A protein surface that mixes hydrophobic side chains with charged ones sets a binder two problems at once: covering nonpolar groups closely while leaving charges paired or in water. Our example is a bacterial DUF2203 family protein, whose site combines leucine, valine and arginine across helices, strands and loops. Every structure and binding effect here is computed rather than measured, and may be mistaken.

Target: MTPRHFTLEEANAMLPWLAETFSALMPIREELVQEQERLLVMMRGGRGNGSSSHGMEITELQRKVDRLTEDLQRVAREISQRGIIVRDIGRWLVDFPSMREGREVYLCWVRGELEIGFWHETDTGFGNRQPI

Starting minibinder, 91 residues: MSKEKEKKLKKILKMIEKLKKLVEKAKKKADPASQKKVEKFAKKLIKAMKELLKKNPDDEQVEKALIKLLRVTGVAFLGTFELQELVKDLL

Each design mutates the incumbent, the best binder so far. At the start, the binder's helix 2 meets target R87, helix 3 lies against target L40, M43 and R44, and helix 4 reaches target Q73 and A76.

My read on D31->F/R71->D/Q84->S is a probable loss in predicted affinity. In the incumbent, loop residue D31 rests on target T124, R71 lies against target L40 and the like-charged R44, and Q84 scarcely reaches the target. The mutant has no reliable pose, so its contacts cannot identify a cause.

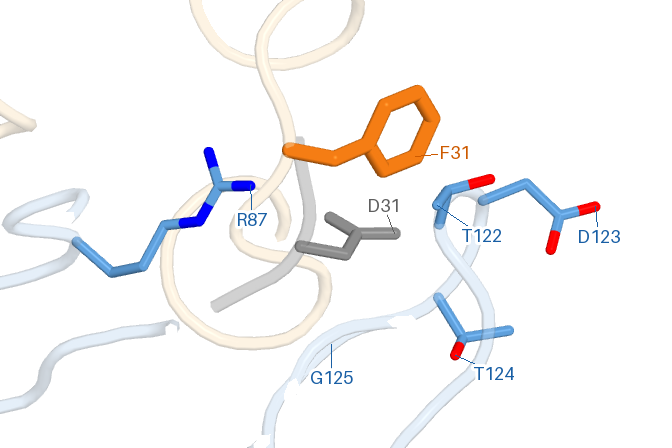
D31->F near target R87 and T124, with the old side chain gray, the new one orange and target residues blue. These views use one predicted model apiece and draw its polar contacts as dashes; only those that persist from model to model count as bonds in the text.

The binder is changed by D31->R/P32->Y/R71->E, and the prediction is impaired binding. Again there is no trustworthy pose. P32 normally sits against target R87, so a bulky tyrosine there, with a new positive charge next door, could outweigh any charge relief at position 71.

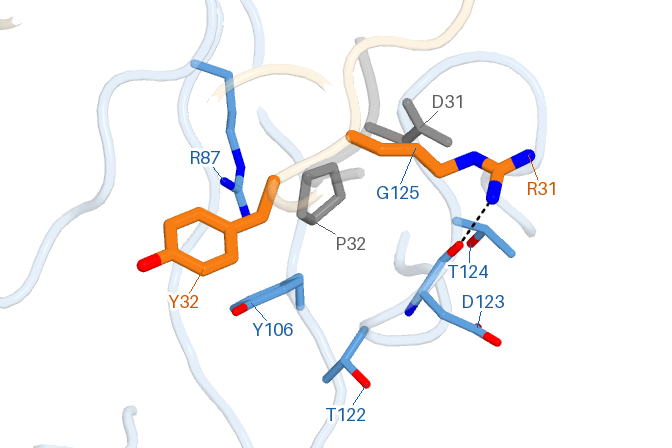
P32->Y and D31->R near target R87, Y106 and T124.

For A30->L, the computed verdict is inconsequential. The loop alanine only grazes the target, whereas leucine reaches target D88, L93 and F126, and the pose shifts. Extra contact need not improve a design, and the incumbent stays.

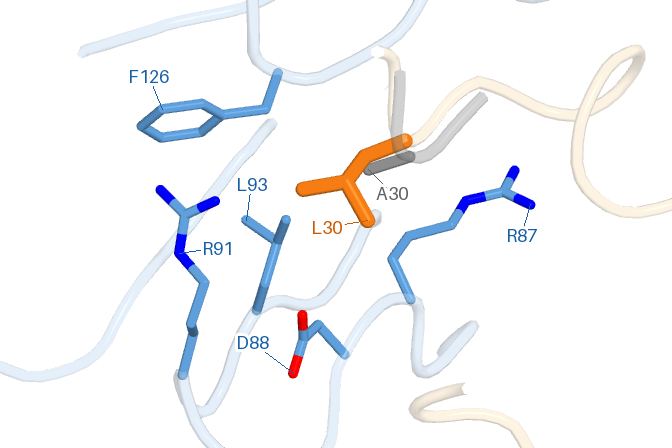
A30->L near target D88, L93 and F126.

Applied to the incumbent, F77->N is predicted to favor binding. This loop phenylalanine only brushes target R29, and asparagine has no lasting partner. Elsewhere, binder I67 gains target L40 and R44, and binder R71 pairs with target E37. Perhaps the loop settles better without a poorly buried ring, though the local contacts do not show why. N77 is carried forward.

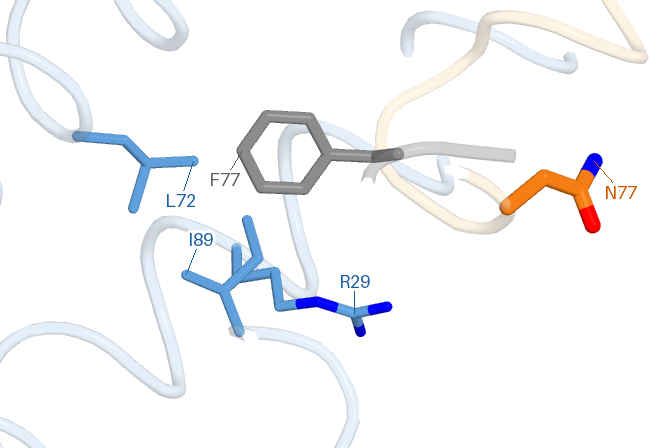
F77->N near target R29, L72 and I89.

Swap in L70->A/R71->K and we have a much stronger predicted binder. In helix 3, L70 covers target L40 and M43, while alanine just reaches L40. Lysine keeps arginine's contact with L40 and its unfavorable proximity to target R44, but loses the salt bridge to target E37. The gains lie elsewhere: binder V75 now meets target V33 and Q36, and binder T80 meets target R87. Less bulk on the helix may let the following loop seat itself. Neither mutation is tested alone, and both enter the incumbent.

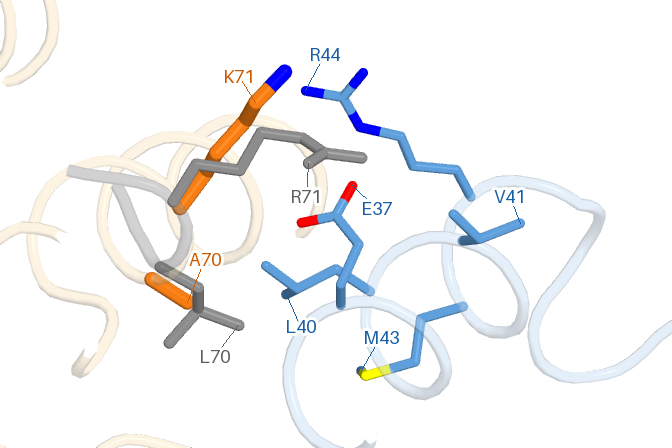
R71->K and L70->A near target E37, L40, M43 and R44.

I read A76->L as a large predicted loss in affinity. The binder's loop alanine nestles against target V33, and with leucine no dependable pose emerges. The likely lesson is that this spot has room for a methyl group and little more.

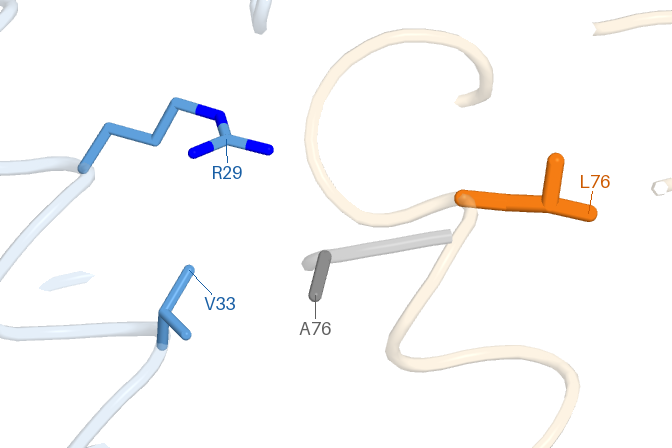
A76->L laid onto the earlier design's pose, near target R29 and V33.

Change the binder by V75->G/F81->D, and severe impairment is predicted. V75 contacts target L32, V33 and Q36, with a backbone hydrogen bond to Q36. F81, in helix 4, fills a hydrophobic pocket of target L25, L72, A76, I79, V86 and I89. No reliable pose remains. Deleting the valine side chain and putting a carboxylate into that pocket could each be costly.

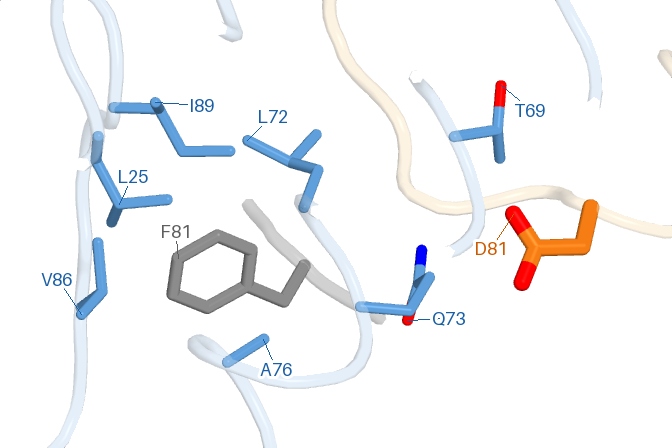
F81->D laid onto the earlier design's pose, near target L25, L72, V86 and I89.

The computed verdict on D31->H/T80->V/F81->L is strongly detrimental. The original residues meet target T124, R87 and the hydrophobic pocket, respectively, and the mutant cannot be placed with confidence. Valine lacks threonine's hydroxyl and leucine lacks phenylalanine's broad face, but we cannot apportion the loss.

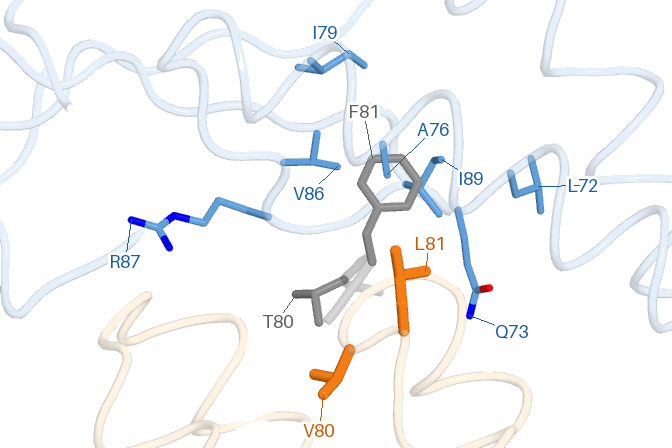
F81->L and T80->V near target L72, V86, R87 and I89.

In the incumbent, D89->K is predicted to disfavor binding sharply. D89, near the binder's C terminus, has no regular target partner, yet the lysine variant lacks a credible pose. Contacts do not explain this, although reversing a charge could disturb the binder's own structure or its overall electrostatics.

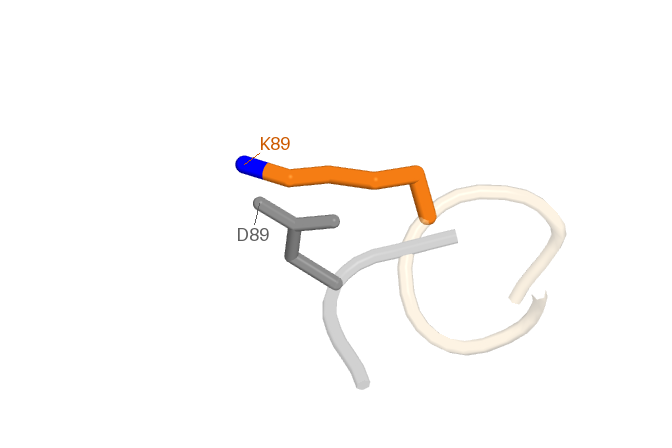
D89->K, with no target residue close enough to draw.

With K29->E/D58->G/K71->E swapped in, the binder ends up stronger in the model. Position 29 still only skims target G125 and F126, and position 58 stays off the interface. E71 keeps the contact with target L40 and replaces repulsion from target R44 with a salt bridge. That is the most plausible source of the gain, but it is not isolated, and acids at 71 appeared in two weaker combinations earlier. All three mutations join the incumbent.

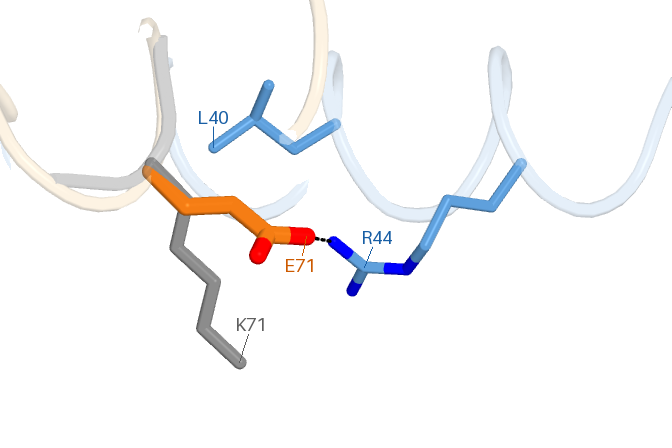
K71->E near target L40 and R44.

For K64->E/I67->F/G79->N, I read a steep fall in predicted affinity. Helix 3 gains contacts: the previously unengaged position 64 forms salt bridges with target R44 and R47, and F67 adds R47 to isoleucine's partners, M43 and R44. However, N79 loses glycine's backbone hydrogen bond to target I89, and binder V75 loses target V33 and its hydrogen bond to Q36. New ion pairs apparently cannot compensate for a displaced loop.

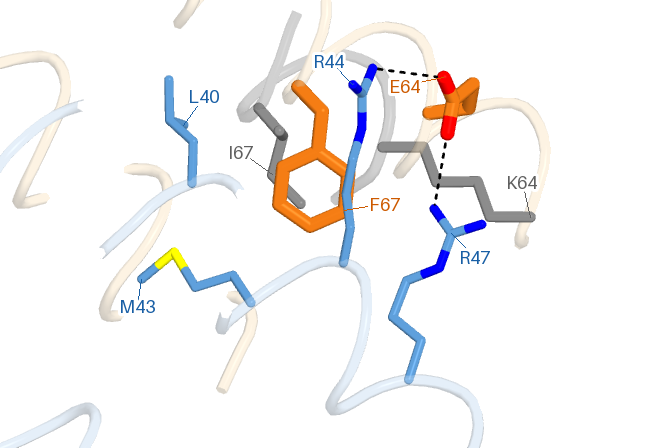
I67->F and K64->E near target M43, R44 and R47.

The binder receives G74->I/T80->V/Q84->L, and what follows is a large predicted impairment. G74 hardly meets target Q36, while isoleucine presses on Q36 and L40. Its binder neighbor V75 loses target L32, V33 and the hydrogen bond to Q36. V80 also lets go of target R87, and position 84 trades target L72 for T69. The added bulk may lever the loop away.

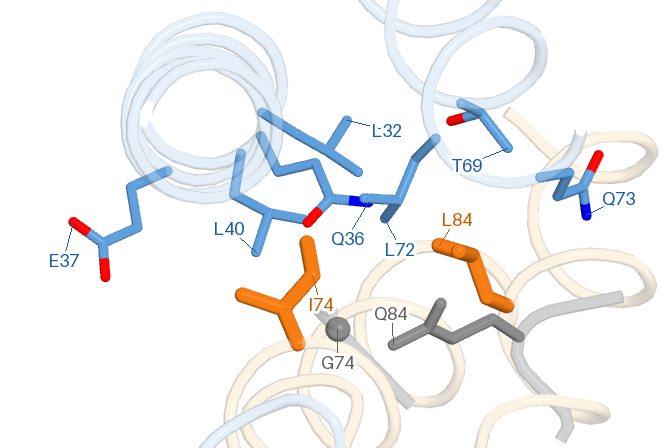
Q84->L and G74->I near target Q36, L40, T69 and L72.

On D31->S, the computed verdict is no real difference. Serine rests on target T124 just as aspartate does, suggesting that this contact does not need a negative charge. The incumbent keeps D31.

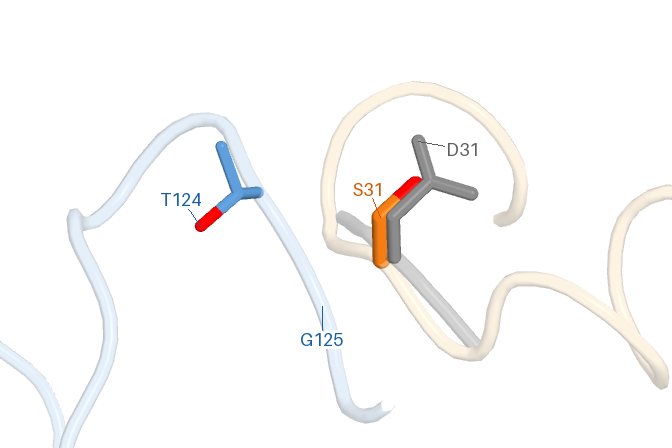
D31->S near target T124 and G125.

Applied alone, T80->I strongly disfavors predicted binding. Threonine lies against target R87, and isoleucine does not hold that contact. Binder G79 loses its hydrogen bond to target I89, binder A76 leaves target V33, and binder F81 leaves target A76. Since valine also appears only in much weaker designs, threonine's hydroxyl may help maintain the loop's shape.

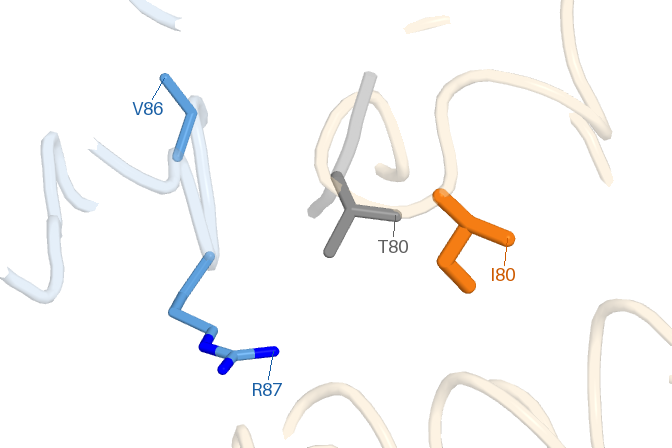
T80->I near target V86 and R87.

Swap in E71->S/F81->Y/E82->Q and the modelled binder is far weaker. Serine gives up the salt bridge to target R44, while position 82 has no steady partner before or after. Y81 contacts target Q73 instead of the pocket, and the binder's loop contacts at 76, 79 and 80 vanish. The pocket may not accept a hydroxyl, though the lost ion pair confounds that reading.

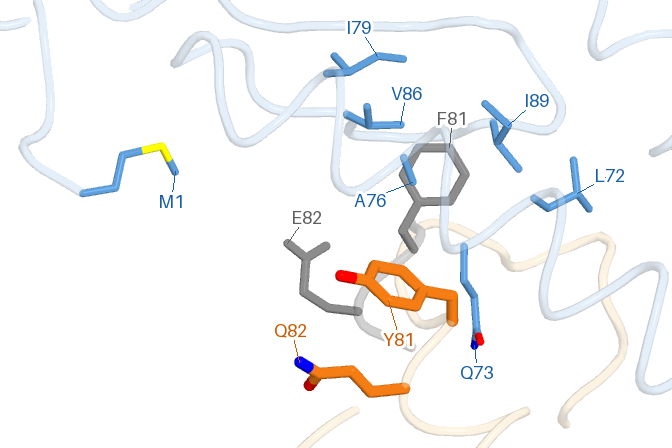
F81->Y and E82->Q near target L72, Q73, V86 and I89.

My reading of D31->L/Q35->R/F81->I is a major loss of predicted affinity. No convincing pose is found. D31 ordinarily touches target T124, and Q35 hydrogen-bonds to target R87, including its backbone. Arginine would bring like charges together there, and branched isoleucine may fill the pocket less well than phenylalanine.

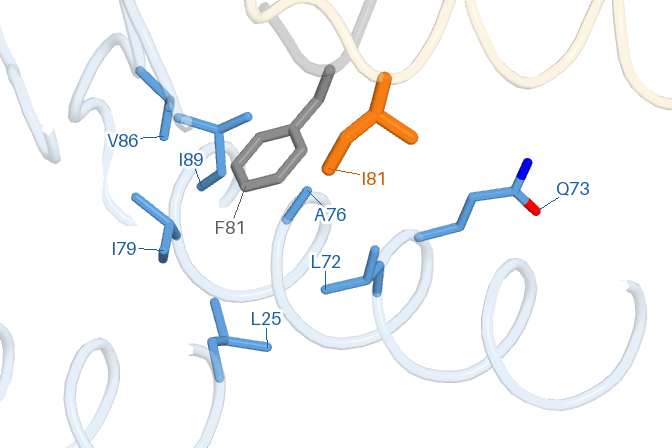
F81->I near target L25, L72, I79 and V86.

The mutations Q84->G/K88->R/L91->F bring a marked predicted impairment. R88 gains a salt bridge to target D66 where lysine made little contact, but G84 abandons target L72. The terminal F91 keeps target M43 while losing leucine's contact with L39 and backbone hydrogen bond to Q62. Loop contacts at binder positions 75, 76 and 79 also go, perhaps because glycine loosens helix 4.

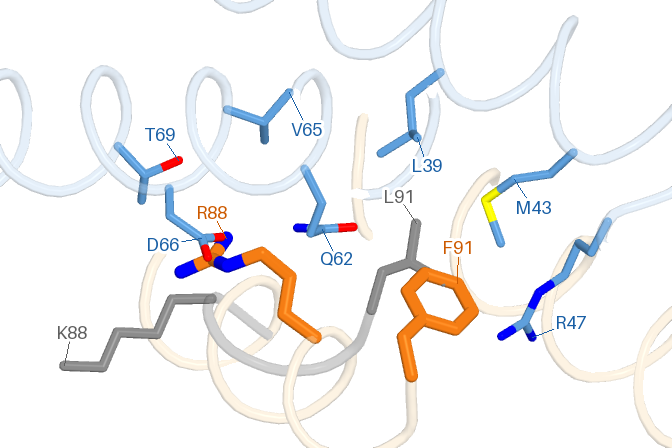
L91->F and K88->R near target L39, M43, Q62 and D66.

For P32->G/G74->I, the computed verdict is heavily detrimental. Glycine gives up most of proline's contact with target R87. I74 again meets target Q36 and L40, and binder V75 again loses target L32, V33 and its hydrogen bond to Q36. The same disruption in both I74 designs points to crowding, though P32->G may contribute.

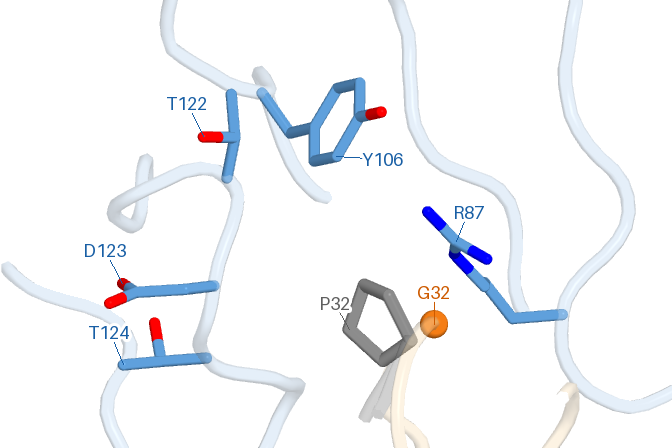
P32->G near target R87, Y106 and T124.

The best design overall carries K29->E/D58->G/L70->A/R71->E/F77->N. It is predicted to bind far better than the start, with a confidently modelled interface.

Final sequence: MSKEKEKKLKKILKMIEKLKKLVEKAKKEADPASQKKVEKFAKKLIKAMKELLKKNPGDEQVEKALIKLAEVTGVANLGTFELQELVKDLL

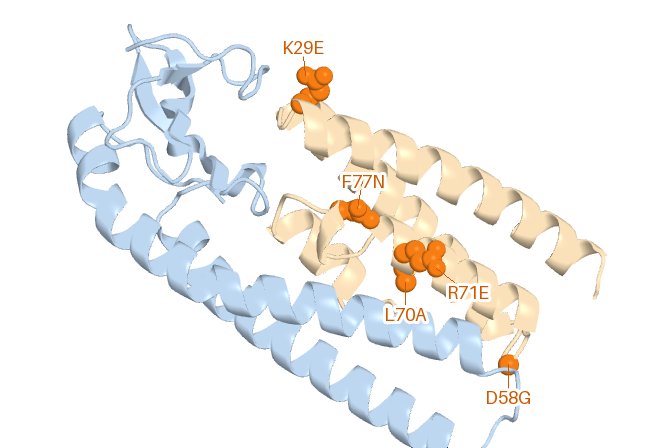
The final complex, with the target pale blue, the binder pale orange and side chains that differ from the start shown as orange spheres.

For this target, the predictions favor a closely seated binder loop leading into a hydrophobic anchor. The loop prefers glycine at 74, valine at 75 against target L32, V33 and Q36, alanine at 76 against V33, and asparagine over phenylalanine at 77. Binder G79 bonds to the backbone of target I89, T80 meets target R87, and F81 occupies the pocket of target A76, I79, V86 and I89. Every replacement of F81 accompanies a large predicted loss, though none is tested alone.

Around this core, the favored binder has a small residue at 70 and glutamate at 71 facing target R44. It retains P32 and Q35 at target R87, Q84 at target L72, and L91 at target L39 and M43. The predictions argue against bulk at 74 or 76, hydrophobic replacements at 80, lysine at 89, and new peripheral contacts that come at the expense of the loop's fit.